Interface mutations in a minibinder against ribosomal protein uS9

The target is small ribosomal subunit protein uS9.

Target sequence: MTQAASSQRAVYWGTGRRKTAVARVRLVPGTGKLIINDRPGDQYLQYQEALLASVKAPLELLGLENSYDILVRAHGGGVHGQADAIKLGVARALCEVDPANRGPLKTEGYLKRDPRAVERKKYGLRKARKAPQYSKR

Starting binder sequence: DEDDEELNRAFDEAFAEYFRENAARLAARGIRPEDHDEDDEDEELLDRIMDAALRRFEERRRRRHQ

This is the structural model for those sequences.
Amino acid sequence: MTQAASSQRAVYWGTGRRKTAVARVRLVPGTGKLIINDRPGDQYLQYQEALLASVKAPLELLGLENSYDILVRAHGGGVHGQADAIKLGVARALCEVDPANRGPLKTEGYLKRDPRAVERKKYGLRKARKAPQYSKR
Amino acid sequence: DEDDEELNRAFDEAFAEYFRENAARLAARGIRPEDHDEDDEDEELLDRIMDAALRRFEERRRRRHQ
């Protein structure tokens, strides 16, 4: 066996966490496949389009969704927590692909552990808190 | 394949290590897990453990392929 048969340049790692869910993400050049815990990602995420879109969103932002396969080992939490952890891990791995990716990912909030700002914008509810003097938090 | 299976086992063990060490860290500070929000220290601990697991896996793989 030779080291040349395996290219380290083709593997980019990121780790994500959301509450009790953790994920270790590996991005490899590919065709847009999503594999989670050795299962097809759509099956793993219970065919919930919102979750599938969420984990792929950092790649879609950069136009790379068909250029990399997403290989994930995940543990803990529920499926929504794991999807959030995967999304963060994907975003972090993309920063390893090219440091220039960090700017757009940060602007969209994909590098934040606390997705509430992003989720509120996604729900269109930043002003559900417009009576926020009582809700903080 | 066999390398992927070994890597998955290594990460599963690392996740278990992280949860054990983080629980001990929180207990030592009197922080109950249900009261604990995500913070930078959680992330640093997880990253350290996961990166160490990857390094150990890569070293084992390198030796097998030499």

Every structure and outcome here is a computed view of the interface, not a laboratory measurement.

1. Carrying p.Phe15Tyr and p.Asp42Glu, the binder is predicted to bind far worse than the starting design. Originally, Phe15 in binder helix 1 lies against target Val22, Ala23, Arg73, Ala74 and His75, while Asp42 in helix 2 forms a salt bridge with target Arg17. The variant cannot be placed reliably, so its contacts are unknown. Burying a tyrosine hydroxyl against those strands could be costly, but the longer acid may also contribute. Neither mutation is kept.

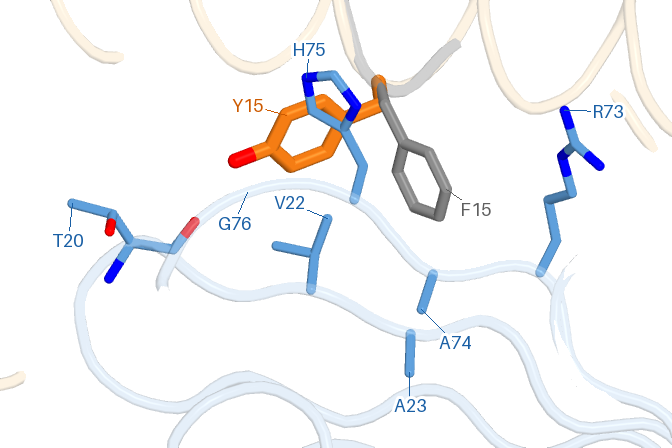
The site of p.Phe15Tyr with the variant laid onto the earlier pose, showing the old side chain in gray, the new one in orange and target residues including Val22, Arg73 and His75 in blue. The close-ups each come from a single predicted structure, whose polar contacts are dashed; the text goes by what most predictions agree on, which may be fewer bonds.

2. Between the starting design and the variant with p.Phe19His, p.Glu38Asp, p.Asp42Gly and p.Glu43Asp, the better predicted binder is the variant. Binder His19 stays against target Val22, gives up Thr20 and now hydrogen bonds to target His75. Binder loop residue 38 leaves target Arg18 and Lys19 for a backbone hydrogen bond with Arg113. Binder Gly42 loses the salt bridge to target Arg17, but binder Asp39 and Asp43 take it over, and Asp43 still pairs with target Arg92 and Arg113. This acidic network plausibly outweighs a new close approach of binder Arg25 to target Arg17. All four mutations carry forward.

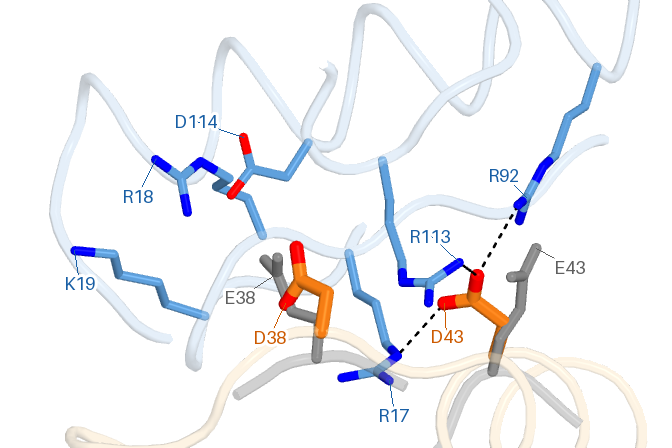
The sites of p.Glu38Asp and p.Glu43Asp, with target Arg17, Arg18, Lys19, Arg92 and Arg113.

3. The p.His19Asp and p.His36Trp variant is expected to bind less tightly than the best design so far. Binder Asp19 retains the hydrogen bond to target His75 but no longer covers Val22. In the binder loop, Trp36 rests on target Arg17 and Lys19, where histidine only grazed Arg17, and the loop's salt bridge to that arginine passes from binder Asp39 to Asp38. Placing a charge beside a hydrophobic valine may cost more than the added packing returns. Both mutations are dropped.

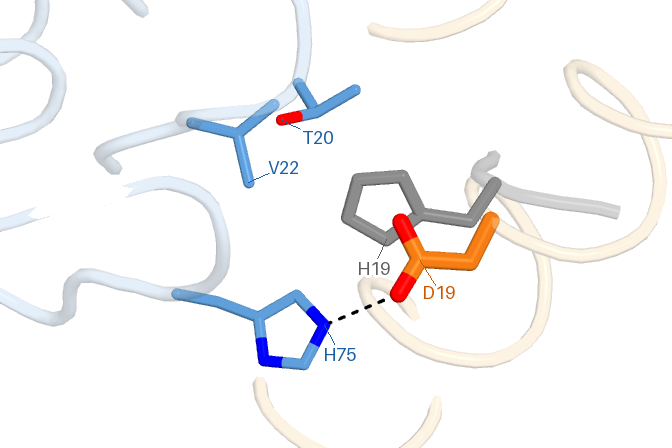
The site of p.His19Asp, with target Thr20, Val22 and His75.

4. For p.Asp43Gln with p.Asp51Trp, the predicted outcome is a large loss of affinity. Binder Gln43 hydrogen bonds to target Thr15 and the Arg17 backbone, but a neutral amide cannot reproduce the salt bridges to target Arg17, Arg92 and Arg113. Further along helix 2, residue 51 trades its salt bridge with target Arg24 for packing against target Trp13. The pose shifts, and binder Phe11 and Met50 lose contact with target Arg73 and Arg24, respectively. Lost charge and added bulk are both plausible causes, and neither mutation is kept.

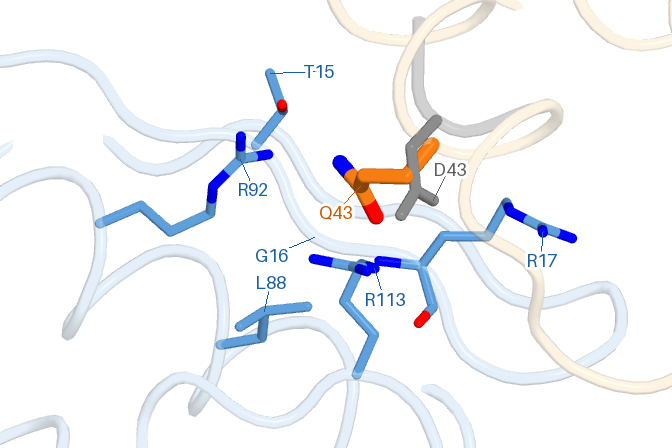
The site of p.Asp43Gln, with target Thr15, Arg17, Arg92 and Arg113.

5. As a result of p.Leu46Gln and p.Asp51Gln, much of the predicted affinity is lost, and no trustworthy bound arrangement emerges. In the best design so far, binder Leu46 covers target Thr15, Arg17 and Val22, and binder Asp51 pairs with target Arg24. Glutamine at 46 would put a polar group into a largely nonpolar contact, a likely problem, although its effect cannot be separated from the lost charge at 51. The variant is set aside.

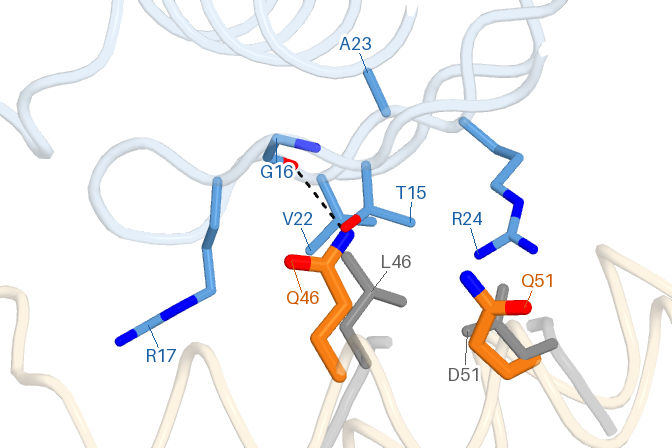
The sites of p.Leu46Gln and p.Asp51Gln, with target Thr15, Arg17, Val22 and Arg24.

6. Together, p.His19Ser, p.Asp40Tyr, p.Asp43Asn and p.Met50Gln greatly weaken predicted binding, leaving the binder's placement uncertain. They remove the binder's histidine ring from target Val22 and His75, its methionine from target Thr15 and Arg24, and acids that pair with target Arg113. Asparagine is about the size of aspartate but uncharged, so the result fits a need for negative charge at binder position 43 without proving it. None is retained.

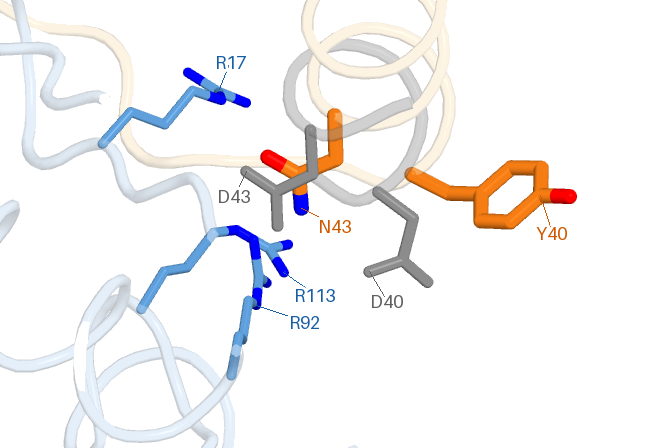
The sites of p.Asp43Asn and p.Asp40Tyr with the variant laid onto the earlier pose, beside target Arg17, Arg92 and Arg113.

7. Carrying p.Asp38Glu and p.Asp51Asn, the binder is predicted to bind much like the best design so far. Binder Glu38 moves from target Arg113 to a salt bridge with Arg18, but also approaches the similarly charged target Asp114. Binder Asn51 holds target Arg24 through a hydrogen bond in place of a salt bridge. The charge at 51 therefore looks dispensable, unless the two mutations offset each other. Neither is adopted.

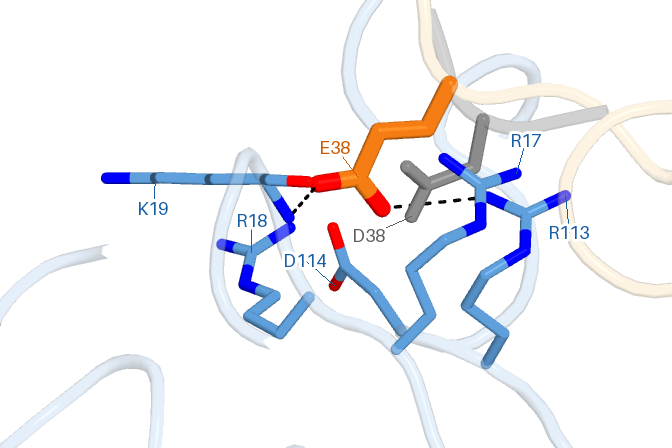
The site of p.Asp38Glu, with target Arg18, Arg113 and Asp114.

8. Of the best design so far and the variant with p.His36Trp, p.Asp38Glu, p.Asp47Asn and p.Asp51Glu, the former is the better predicted binder by a wide margin. Binder Trp36 leans on target Arg17, and binder Glu51 preserves the salt bridge to target Arg24. However, binder residue 38 loses its backbone hydrogen bond to target Arg113, residue 47 its hydrogen bond to target Thr15, and Asp39 its salt bridge to target Arg17. That last loss occurs in both Trp36 variants, suggesting that the bulky ring disturbs the acidic loop. All four mutations are discarded.

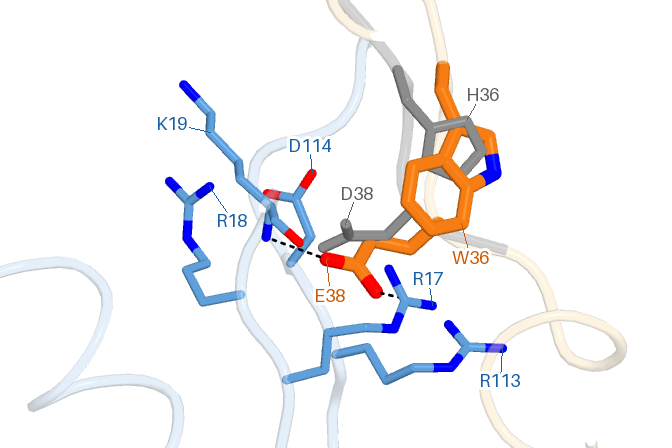
The sites of p.Asp38Glu and p.His36Trp, with target Arg17, Lys19 and Arg113.

9. The variant with p.Asn8Tyr, p.Asp40Leu, p.Asp47Ile and p.Leu54Lys is expected to bind far less tightly than the best design so far. It yields no dependable complex, so only the old contacts can guide us. Binder Asn8 hydrogen bonds to the target's Asp38, binder Asp40 pairs with target Arg113, binder Asp47 bonds to target Thr15, and binder Leu54 sits on target Trp13. The mutations put more hydrophobic groups at polar contacts and a charge at a hydrophobic one, any of which could hurt. None carries forward.

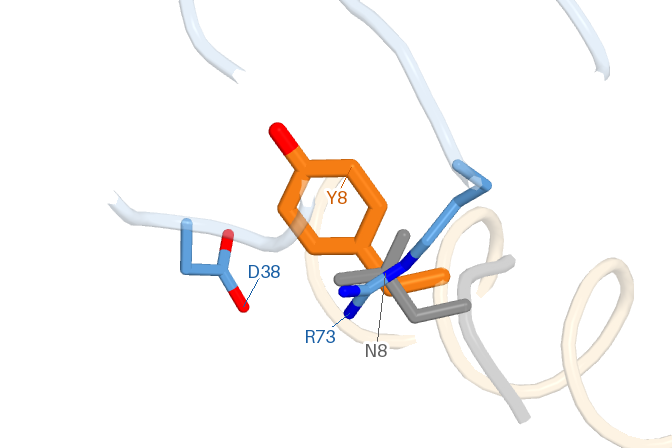
The site of p.Asn8Tyr, with target Asp38 and Arg73.

10. For p.Asp40Glu with p.Leu54Phe, the prediction is essentially no change in affinity. Binder Phe54 lies against target Trp13 as leucine did, so this spot seems to accept either hydrophobic side chain. Binder Glu40 loses the salt bridge to target Arg113, perhaps balanced by new contacts with target Arg17: packing from binder Tyr18 and a backbone hydrogen bond from binder Asp37. The best design so far stays unchanged.

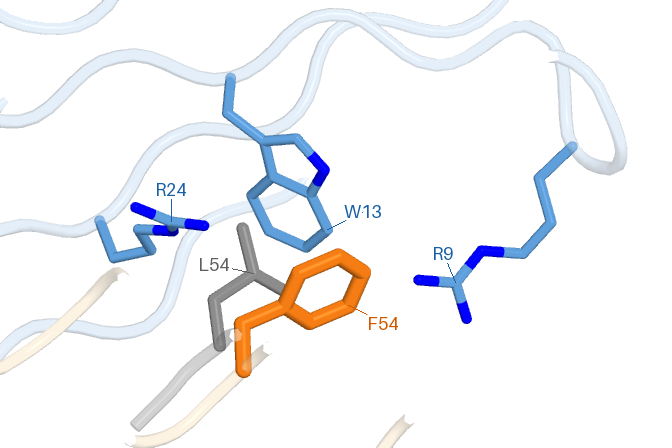
The site of p.Leu54Phe, with target Arg9, Trp13 and Arg24.

11. With p.Asn8His, p.Asp12Lys, p.His19Thr and p.Pro33Asn, computed affinity falls sharply. Binder His8 lacks the hydrogen bond to target Asp38 and scarcely reaches target Arg73, while the charge reversal at binder position 12 removes a salt bridge to that arginine. Binder Thr19 loses target Val22 and only brushes His75, and binder loop residue 33 remains at the fringe of target Thr20. Helix 1 apparently loses its grip at several points at once, and the variant is dropped.

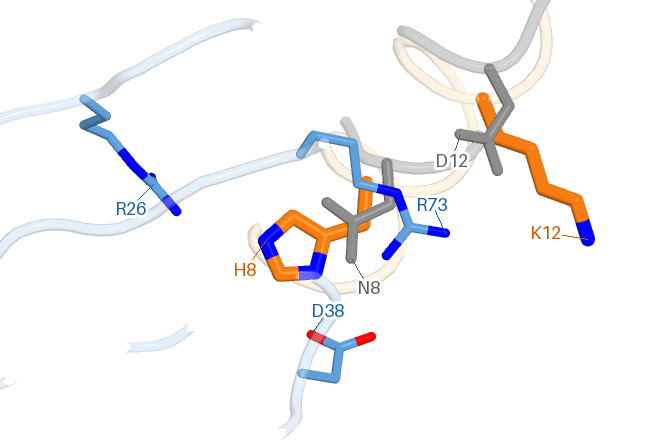
The sites of p.Asn8His and p.Asp12Lys, with target Arg26, Asp38 and Arg73.

12. The pair p.Asp47Ala and p.Arg61Val improves predicted binding. Binder Ala47 gives up the hydrogen bond to target Thr15, and binder residue 61 has no lasting target contact before or after, so the contacts do not explain the gain. Alanine may stabilize helix 2 or avoid the cost of stripping water from a carboxylate. Asparagine and isoleucine at 47 appeared in much poorer variants, but alongside other mutations. Both changes carry forward.

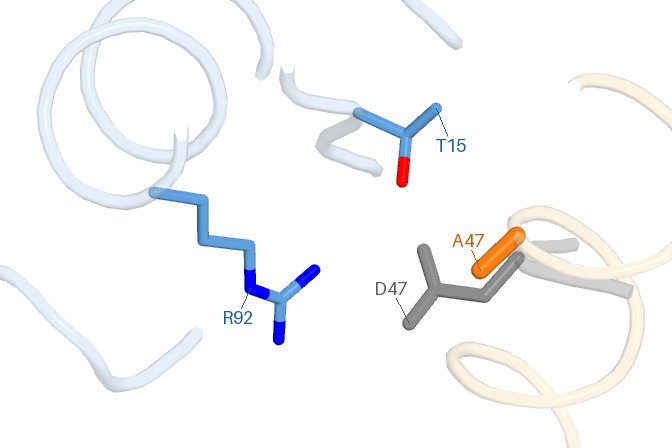
The site of p.Asp47Ala, with target Thr15 and Arg92.

13. Carrying p.Glu17Arg and p.Asp38Glu, the binder is modelled as binding about as well as the best design so far. Binder residue 17, in helix 1, makes no persistent target contact with either charge. Binder Asp38 only skims target Arg113 in the current model, and Glu38 makes a backbone hydrogen bond to it without evident benefit. Either acid seems acceptable here, and neither mutation is kept.

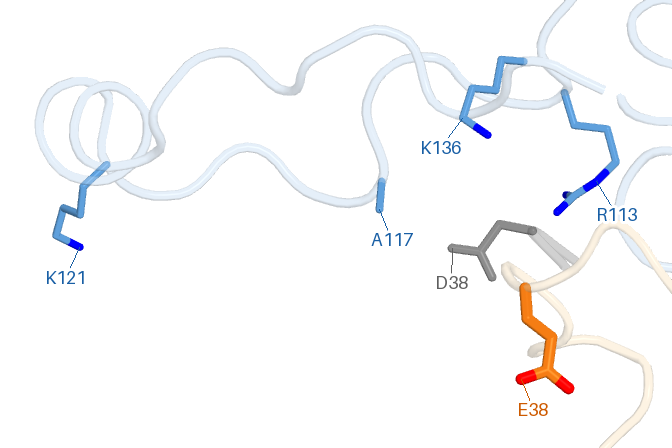
The site of p.Asp38Glu, with target Arg113, Ala117, Lys121 and Lys136.

14. Between the best design so far and the variant with p.His19Glu, p.Asp38Glu, p.Asp43Glu and p.Ala47Asp, the better predicted binder is the former. Binder Glu19 hydrogen bonds to target His75, which His19 by now touches only lightly. Binder Glu38 rests against target Asp114, and binder Asp47 regains its bond to target Thr15. Binder Glu43 keeps target Arg92 and Arg113 but loses Arg17, as in the starting design, hinting that the shorter acid fits this cluster better. Added hydrogen bonds do not rescue the variant, and it is dropped.

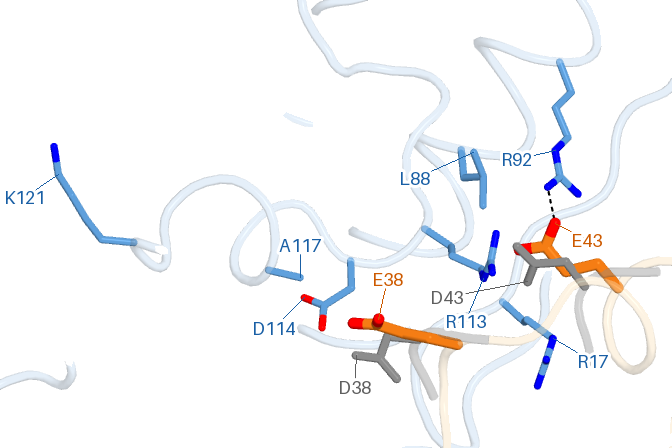
The sites of p.Asp43Glu and p.Asp38Glu, with target Arg17, Arg92, Arg113 and Asp114.

15. The p.Asp4Glu and p.His36Asn variant is expected to bind more tightly than the best design so far. Near the beginning of helix 1, binder Glu4 forms a salt bridge with target Arg26. Binder Asp4 makes that bridge in some models, including the starting one, but not in the design being compared, so extra reach may make it more dependable. Binder Asn36 just grazes target Arg17, where histidine had no stable contact. Neither mutation is tested alone, and both are kept.

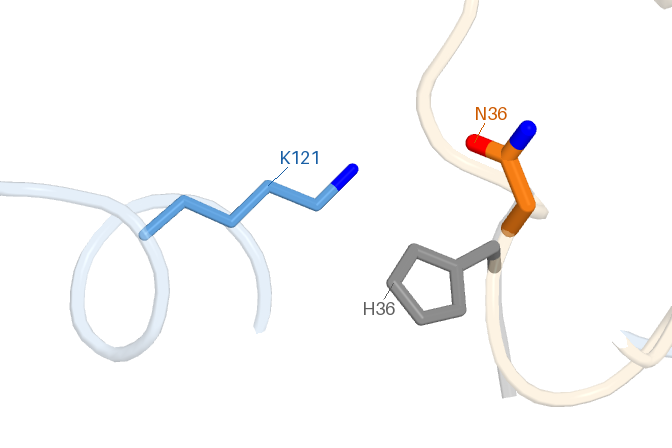
The site of p.His36Asn with the old binder laid onto the new pose, shown with target Lys121.

16. For p.Phe11Tyr, p.Phe15Asp, p.Arg32Gln and p.Leu54Val, the predicted outcome is a large loss of affinity, with no credible bound pose. Beforehand, binder Phe11 nestles against target Trp13, Arg24 and Arg73, binder Phe15 covers the target strands around Val22 and Ala74, and binder Leu54 meets target Trp13. Binder Arg32, in the loop, has no consistent target contact. Replacing the ring at 15 with a small charged group is the most obvious suspect, though it is not isolated. The variant is discarded.

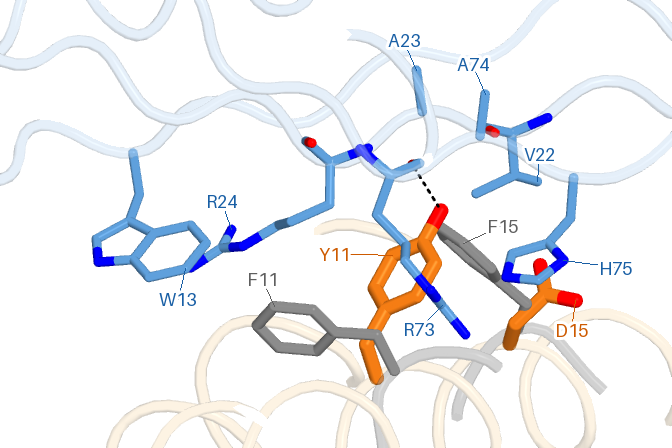
The sites of p.Phe15Asp and p.Phe11Tyr, with target Trp13, Val22, Arg24, Arg73 and His75.

The best design overall is variant 15, which has a confidently modelled interface and is predicted to bind far better than the start. It carries p.Asp4Glu, p.Phe19His, p.His36Asn, p.Glu38Asp, p.Asp42Gly, p.Glu43Asp, p.Asp47Ala and p.Arg61Val.

Final binder sequence: DEDEEELNRAFDEAFAEYHRENAARLAARGIRPEDNDDDDEGDELLARIMDAALRRFEERVRRRHQ

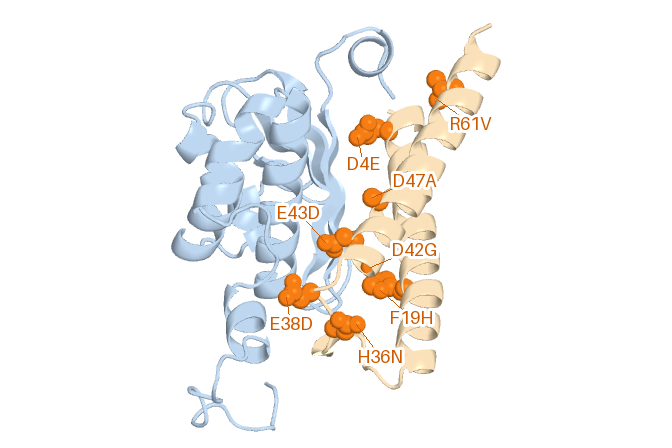
The whole final complex, with the target in pale blue, the binder in pale orange and side chains that differ from the start as orange spheres.

Against this target, the predictions favor a hydrophobic center bordered by acids. Binder Phe11, Phe15, Leu46, Met50 and Leu54 cover the target strands around Trp13, Thr15, Val22, Arg24 and Arg73, and phenylalanine also appears acceptable at 54. The binder's aspartates at 37 to 40 and at 43 meet target Arg17, Arg18, Arg92 and Arg113, with aspartate the favored residue at 43 and either acid tolerated at 38.

Along binder helix 1, the predictions favor Glu4 for target Arg26, Asn8 for target Asp38, Asp12 for target Arg73 and Tyr18 for target Arg17. Histidine is favored at binder position 19, although its contacts fade in later models. On helix 2, alanine suits position 47, and aspartate or asparagine at 51 can engage target Arg24.

The binder changes to avoid are polar or charged groups in the hydrophobic center, a neutral residue at 43, a positive charge at 12, and bulky rings at 8, 36 or 51. Every variant combines mutations, so each of these preferences is an inference from predictions for groups of changes.